# Fitting a nanobody to an acidic helix on an acyl carrier protein

A surface that mixes oily side chains with carboxylates makes conflicting demands. Its hydrophobic parts favor close, water-excluding contact, while its charges are costly to bury without a partner. Here a nanobody faces such a site on an acyl carrier protein from Actinomycetes. Every structure and every conclusion about binding below comes from computational prediction, not measurement.

Target sequence: MPESTTGLRERVTGIISDQFDVPSERIRPEATFADLDLDSLALIELAAVLEEELDVQVTDQSVTMNDTLGKVLELLEAKGAAS

Starting nanobody: QVQLQESGGGLVQPGGSLRLSCAASGSIYSNDLMGWYRQAPGKQREPVAISLKGDRTHYAEPVKGRFTISRDNAQNKVYLQMNSLKPEDTAVYYCWLLNLRYRERSWGQGTQVTVSS

Here is the predicted structure of the unmutated complex.
């Protein structure tokens, strides 16, 4: 069966790539948001877009530029599993 | 397209206060992000204060306890009350809005805040 994390990762990667013009090959689970040249405003924007697109509440989470994409994917999966 | 216009900047002494206002024209949704960022000469822009849906707010660490963002959705305005100003608060302050439905950003033209003796 397809993994929901794989589909989620692909969807989040697309949002980051489209919203911030980041090449998809740079958007990896181990990359920090600082590695992707995203600042604190970009993170707040990303969280808000993810809430709207994925119908989950993310902006109440503490995510910094030193956190990884993998952490965000874990938070989103936990929020989706709780619905 | 939303247009944003800031006002209220100026020169103030350390310890002083200013209140910035930002008026938006065009269609605004209650879940849009509105807020303030600033850019000092030679530095990257940084977020200052963000107003989100449901009275939620975020503040940059250097301004917590000193700055207060408020939002009047009925009048399409956002405000930044800046107290206990310090020289390091000197920057151009920009109002911004993110429309979440269309993922469109709008920025104002900026208002200068200078904190100096």
């Amino acid at each position: 069966m397809p993994e929901s994390t794989t589909g989620l990762r692909e969807r989040v990667t697309g949002i980051i790539s489209d919203q911030f013009d980041v090449p998809s090959e740079r958007i990896r689970p181990e990359a920090t948001f600082a590695d992707l040249d995203l600042d604190s405003l970009a993170l707040i924007e990303l969280a808000a877009v993810l809430e709207e697109e994925l119908d989950v509440q993310v902006t109440d989470q503490s995510v910094t530029m030193n956190d990884t994409l993998g952490k965000v994917l874990e938070l989103l999966e936990a929020k989706g599993a709780a619905s | 397209q939303v247009q944003l216009q800031e006002s209220g900047g100026g020169l103030v002494q350390p310890g002083g206060s200013l209140r910035l206002s930002c008026a938006a024209s065009g269609s605004i949704y209650s879940n849009d992000l509105m807020g303030w960022y600033r850019q000092a000469p030679g530095k990257q822009r940084e977020p200052v204060a963000i107003s989100l849906k449901g009275d939620r707010t975020h503040y940059a660490e250097p301004v917590k306890g000193r700055f207060t963002i408020s939002r009047d959705n009925a009048q399409n305005k956002v405000y930044l009350q800046m107290n206990s100003l310090k020289p390091e608060d000197t920057a151009v302050y920009y109002c911004w809005l993110l429309n979440l439905r269309y993922r469109e950003r709008s920025w104002g033209q900026g208002t200068q805040v200078t904190v100096s003796s």

Numbering runs sequentially along each chain, without an antibody scheme. Swaps always refer to the binder, and each trial builds on the running best.

In the starting model, binder L33, I50, W96, L98 and L100 cover a helical stretch of the target that includes L41, I44, E45, A48 and V49. Binder R56 and R105 form salt bridges with target E51 and E45, respectively.

## The loops along the target helix

Trial 1. If the binder receives R56H and L100R, it is predicted to bind less strongly. The variant cannot be placed reliably. Histidine is shorter and mostly neutral, a doubtful substitute in the bridge to target E51, and arginine brings charge where leucine covered target A48 and V49. Either could be responsible.

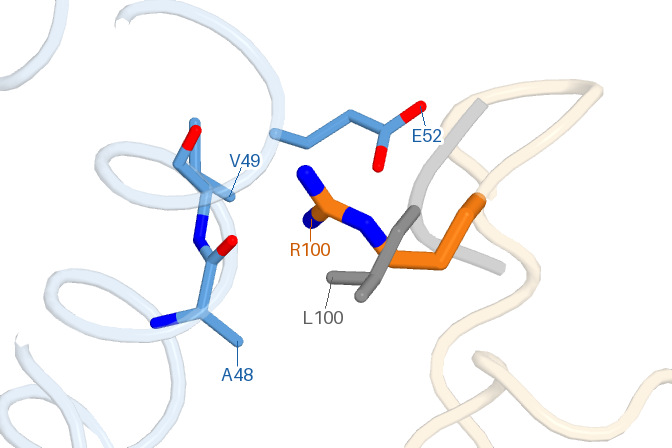
L100R laid onto the earlier pose near target A48, V49 and E52, with the old side chain gray, the new one orange and target residues blue. Throughout, dashed lines are the polar contacts of just the one model drawn; some don't hold up in repeat predictions, and the text doesn't count them.

Trial 2. The L33T, W96L, L98M and R103L mutant looks like a step backward in prediction. No dependable pose emerges. Binder L33 lay against target I44 and A48, and binder W96 against target L41, so shrinking both may remove too much hydrophobic cover.

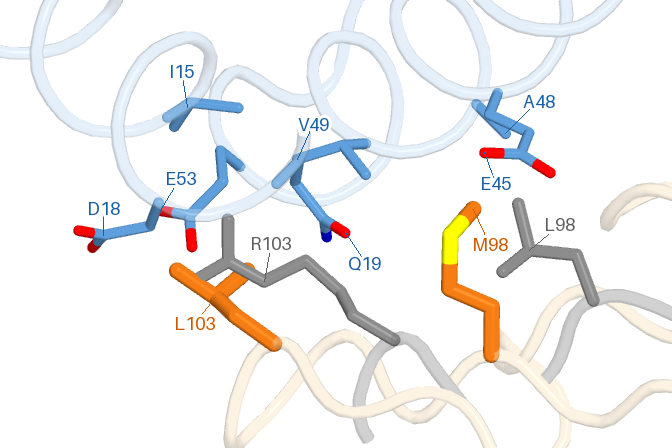
R103L and L98M near target Q19, E45, V49 and E53.

Trial 3. Compared with the running best, L33Y, G54S, R56K and N99R together are predicted to reduce affinity. The placement is again uncertain. Binder positions 54 and 99 had no steady target contact; tyrosine might crowd target I44 and A48, but no swap is isolated.

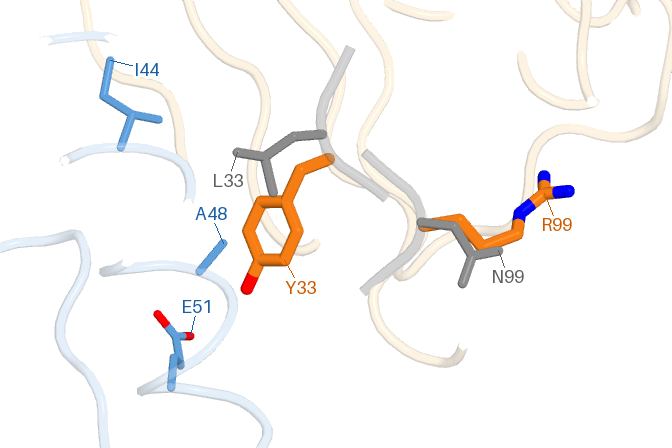
L33Y and N99R near target I44, A48 and E51.

Trial 4. Modelled binding deteriorates after L33S and L100I, and the pose is unresolved. Isoleucine preserves the oily character facing target A48 and V49, whereas serine gives it up beside target I44. That makes L33S the likelier suspect, on chemistry alone.

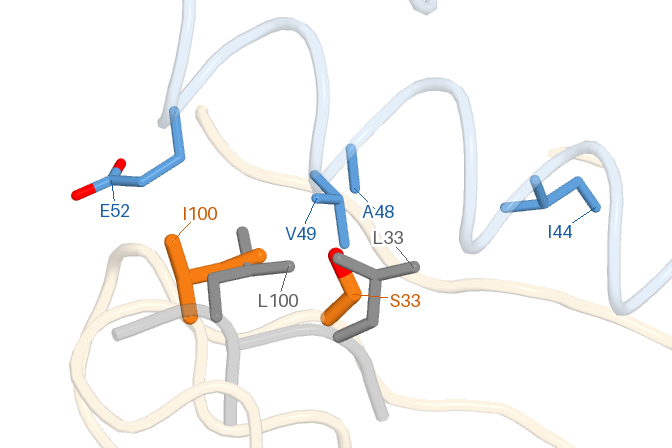
L100I and L33S laid onto the earlier pose beside target I44, A48, V49 and E52.

## CDR2 and the base of CDR3

Trial 5. Once I50D, K53R, R56K and L98F are made, the predicted interaction is greatly strengthened. Binder R53 forms a salt bridge with target E51, where lysine had no steady contact. Binder F98 keeps leucine's contact with target E45 and extends to V49, plausibly because its ring covers more helix.

Meanwhile, binder D50 only grazes target I44, binder K56 gives up arginine's bonds to target E51 and T59, and binder N31 loses its hydrogen bond to target E52. The credit belongs to the set, and all four swaps enter the running best.

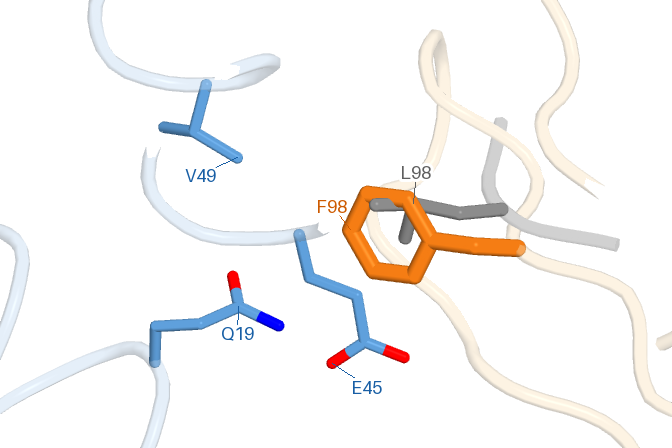
L98F near target Q19, E45 and V49.

Trial 6. With F98W, the binder is expected to bind far less strongly. It adopts a different pose, in which tryptophan meets target V49 and E53 instead of E45 and V49. The larger ring may not fit the space phenylalanine occupies.

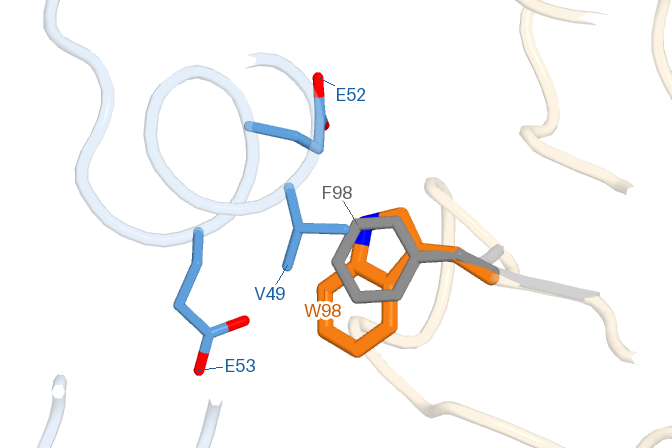
F98W near target V49, E52 and E53, with the old binder laid onto the new pose.

Trial 7. Restoring two starting residues, the D50I and R53K mutant looks like a large step backward in the model. Binder I50 touches target L41, and binder K53 pairs with target E52 instead of E51. Binder L33 also loses target I44. An oily residue at 50 evidently does not make up for the accompanying changes.

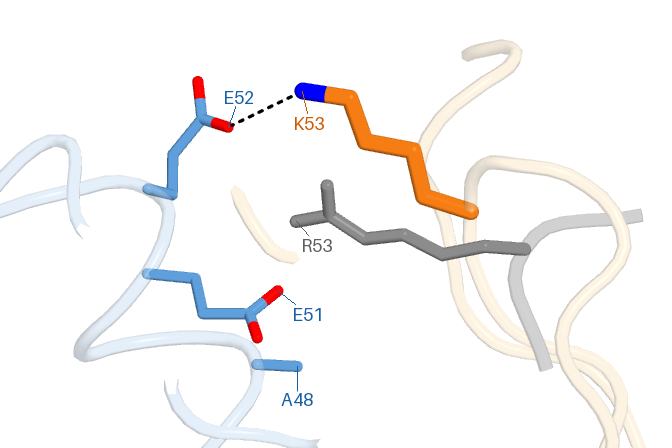
R53K near target A48, E51 and E52.

## CDR1 and its neighboring contacts

Trial 8. L33I, compared with the running best, is predicted to enhance affinity. The side chain keeps target A48 and trades target I44 for E45. In the binder framework, R45 gains a salt bridge to target D39 and P47 settles against target S40 and L41, although binder L52 and W107 lose contacts. Isoleucine branches closer to the backbone, which may subtly reseat the binder. The swap is kept.

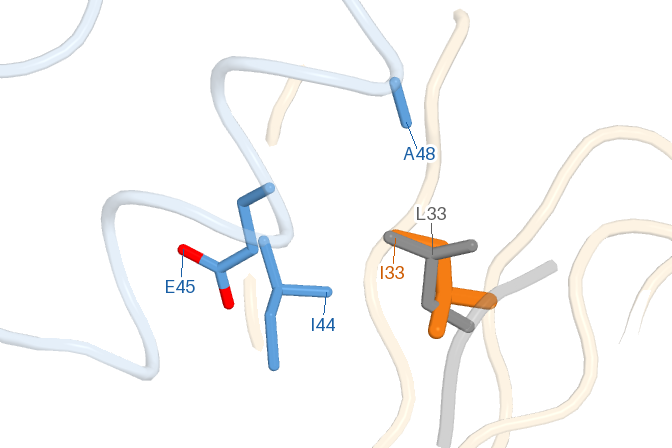
L33I near target I44, E45 and A48.

Trial 9. Computed binding deteriorates after I33L, D55G, H58I and R101P. Leucine returns to target I44 and A48, and the framework contacts just gained disappear. Binder H58 had hydrogen-bonded to the backbone of target T59, which an isoleucine side chain cannot do. Binder positions 55 and 101 remain without steady contacts.

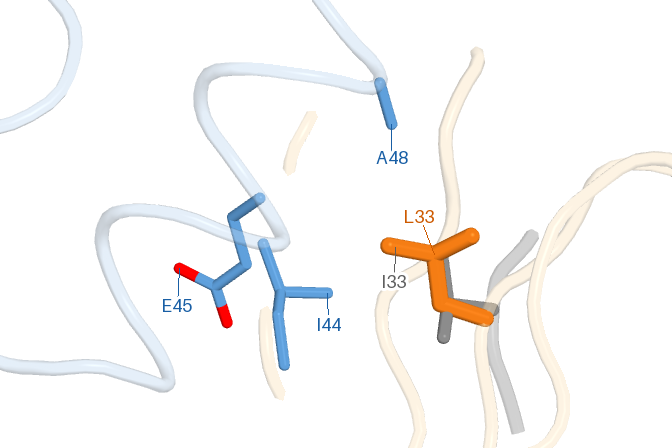
I33L near target I44, E45 and A48.

## The target's glutamates and the surface between them

Trial 10. Once D50R and R105K are made, the modelled interaction is badly undermined. Binder R105 had bridged to target E45; in a changed pose, lysine pairs with target E51 and E52, while binder R50 reaches target E53. On such an acidic surface, a positive charge may readily find a partner without improving the overall fit.

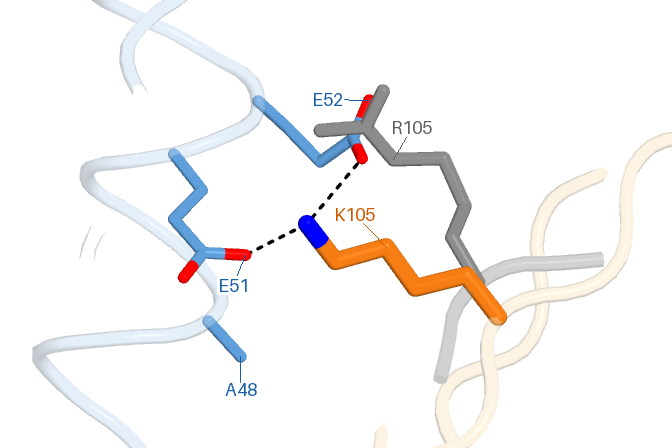
R105K near target A48, E51 and E52, with the old binder laid onto the new pose.

Trial 11. If the binder receives Y29F and L100I, it is predicted to bind more strongly. Binder I100 keeps target A48 and V49 and adds E52, while binder I33 regains target I44. Position 29 has no steady contact either way, so the contacts cannot reveal its share. Both swaps are carried forward, suggesting that L100I was not the main problem in trial 4.

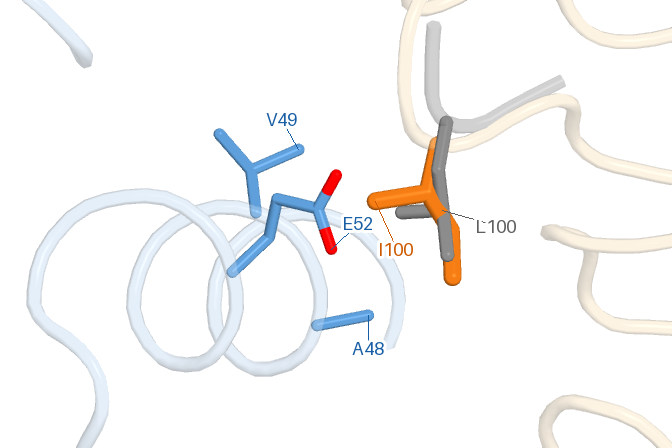
L100I near target A48, V49 and E52.

Trial 12. The L52F, F98Y, I100V and R105L mutant looks like a major step backward in prediction. The pose changes: binder F52 moves from target T59 to S62, Y98 lands on target I44, and V100 merely brushes target T59. Binder L105 rests on target L41, lacking the charge that paired with target E45. No single cause stands out.

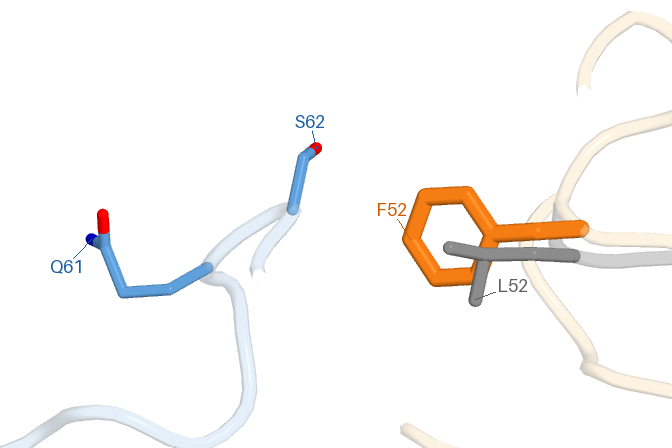
L52F near target Q61 and S62, with the old binder laid onto the new pose.

Trial 13. Against the running best, K56R and F98L are predicted to reduce affinity sharply. Binder K56 by now bridges to target E51; arginine keeps that bridge and adds a hydrogen bond to target T59. However, binder L98 falls short of target V49, and binder I33 loses target I44 and A48. The lost hydrophobic cover may outweigh the new bond.

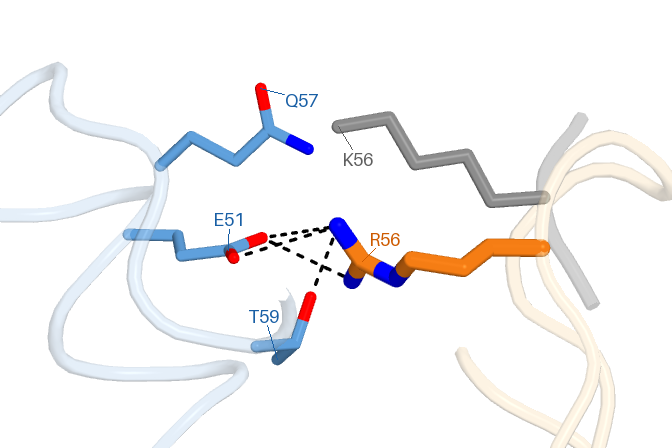
K56R near target E51, Q57 and T59.

Trial 14. Predicted binding deteriorates greatly after R53K alone. Arginine bridges both target E51 and E52, whereas lysine holds only E52, and binder R45 loses target D39. Since the charge is unchanged, arginine's broad guanidinium group probably matters for spanning neighboring carboxylates.

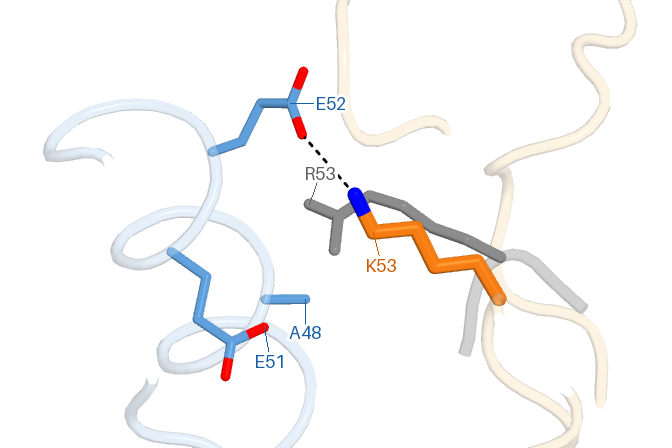
R53K near target A48, E51 and E52.

## CDR3 and the charged rim

Trial 15. Once N31Y, F98Y, R103S and R105H are made, the computed interaction is severely undermined. No trustworthy pose is found. The replaced binder residues N31, R103 and R105 had bonded to target E52, E53 and E45, respectively, so lost polar pairing is a plausible cause.

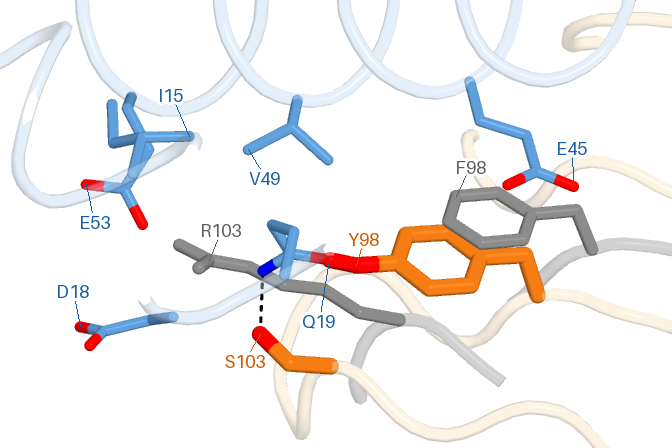
R103S and F98Y near target Q19, E45, V49 and E53.

Trial 16. With K56L, F98W, R103G and R105Y, the binder is expected to bind far less strongly. Its placement is uncertain. These swaps remove the charges facing target E51, E53 and E45, and also introduce the tryptophan that fared poorly earlier, so the effects cannot be separated.

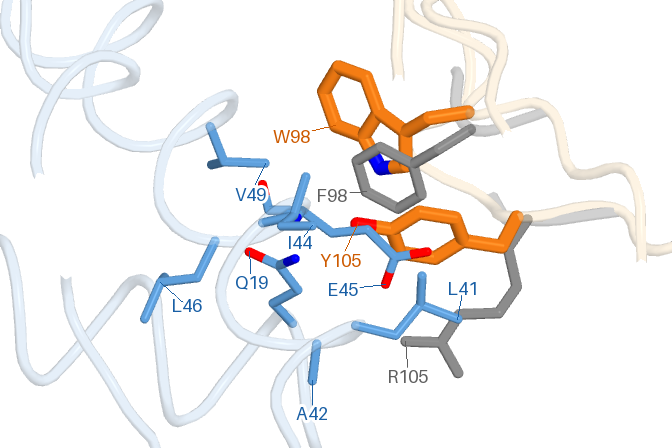
R105Y and F98W laid onto the earlier pose near target L41, I44, E45 and V49.

Trial 17. Tried alone on the current background, the F98W mutant looks like a large step backward in the model. Phenylalanine's fit against target E45 and V49 gives way to an unresolved pose. Even with the charged residues retained, tryptophan appears too bulky.

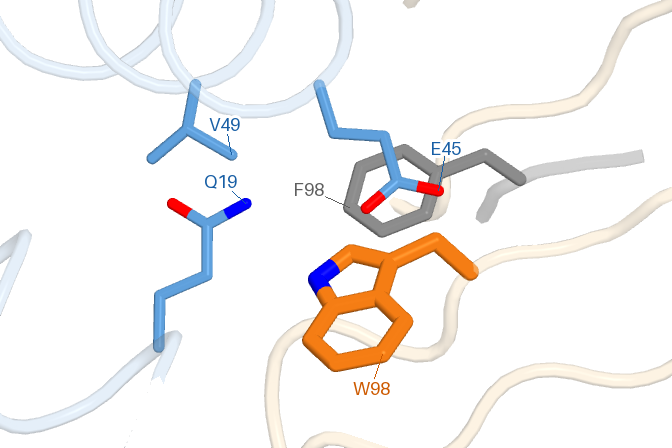
F98W near target Q19, E45 and V49.

Trial 18. F98V, compared with the running best, is predicted to reduce affinity greatly. Valine touches target E45 but misses V49, much as leucine did, and binder R45 loses target D39 and L41. A small side chain apparently cannot span this patch.

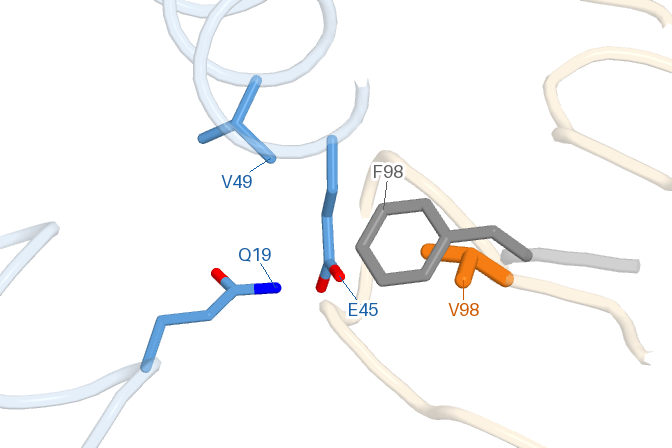
F98V near target Q19, E45 and V49.

## What this target wants

The overall best comes from trial 11 and carries Y29F, L33I, I50D, K53R, R56K, L98F and L100I. It is predicted to bind far better than the start, with a confidently modelled interface.

Final nanobody: QVQLQESGGGLVQPGGSLRLSCAASGSIFSNDIMGWYRQAPGKQREPVADSLRGDKTHYAEPVKGRFTISRDNAQNKVYLQMNSLKPEDTAVYYCWLFNIRYRERSWGQGTQVTVSS

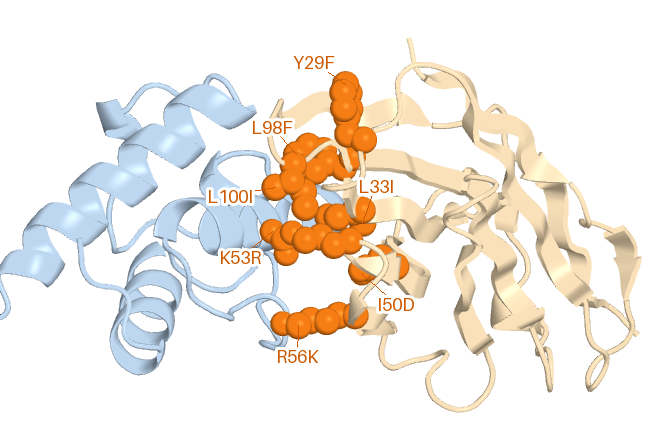
The final complex, with the target pale blue, the binder pale orange and side chains that differ from the start as orange spheres.

The predictions favor closely fitted hydrophobic cover over the target helix. Binder F98 spans target E45 and V49, I33 covers target I44 and A48, and I100 covers target A48 and V49. Binder W96 and framework residues Y37 and P47 gather around target L41.

Around this core, they favor positive charges matched to particular carboxylates. The clearest case is binder R53 with target E51 and E52. Binder K56, R103, R105 and R45 pair with target E51, E53, E45 and D39, respectively, and binder H58 bonds to the backbone of target T59, though none of these is tested alone.

The predictions argue most directly against tryptophan or valine at binder position 98 and lysine at 53. Combined swaps also caution against a polar residue at 33, stripping the rim's charges, or adding charge without regard to geometry.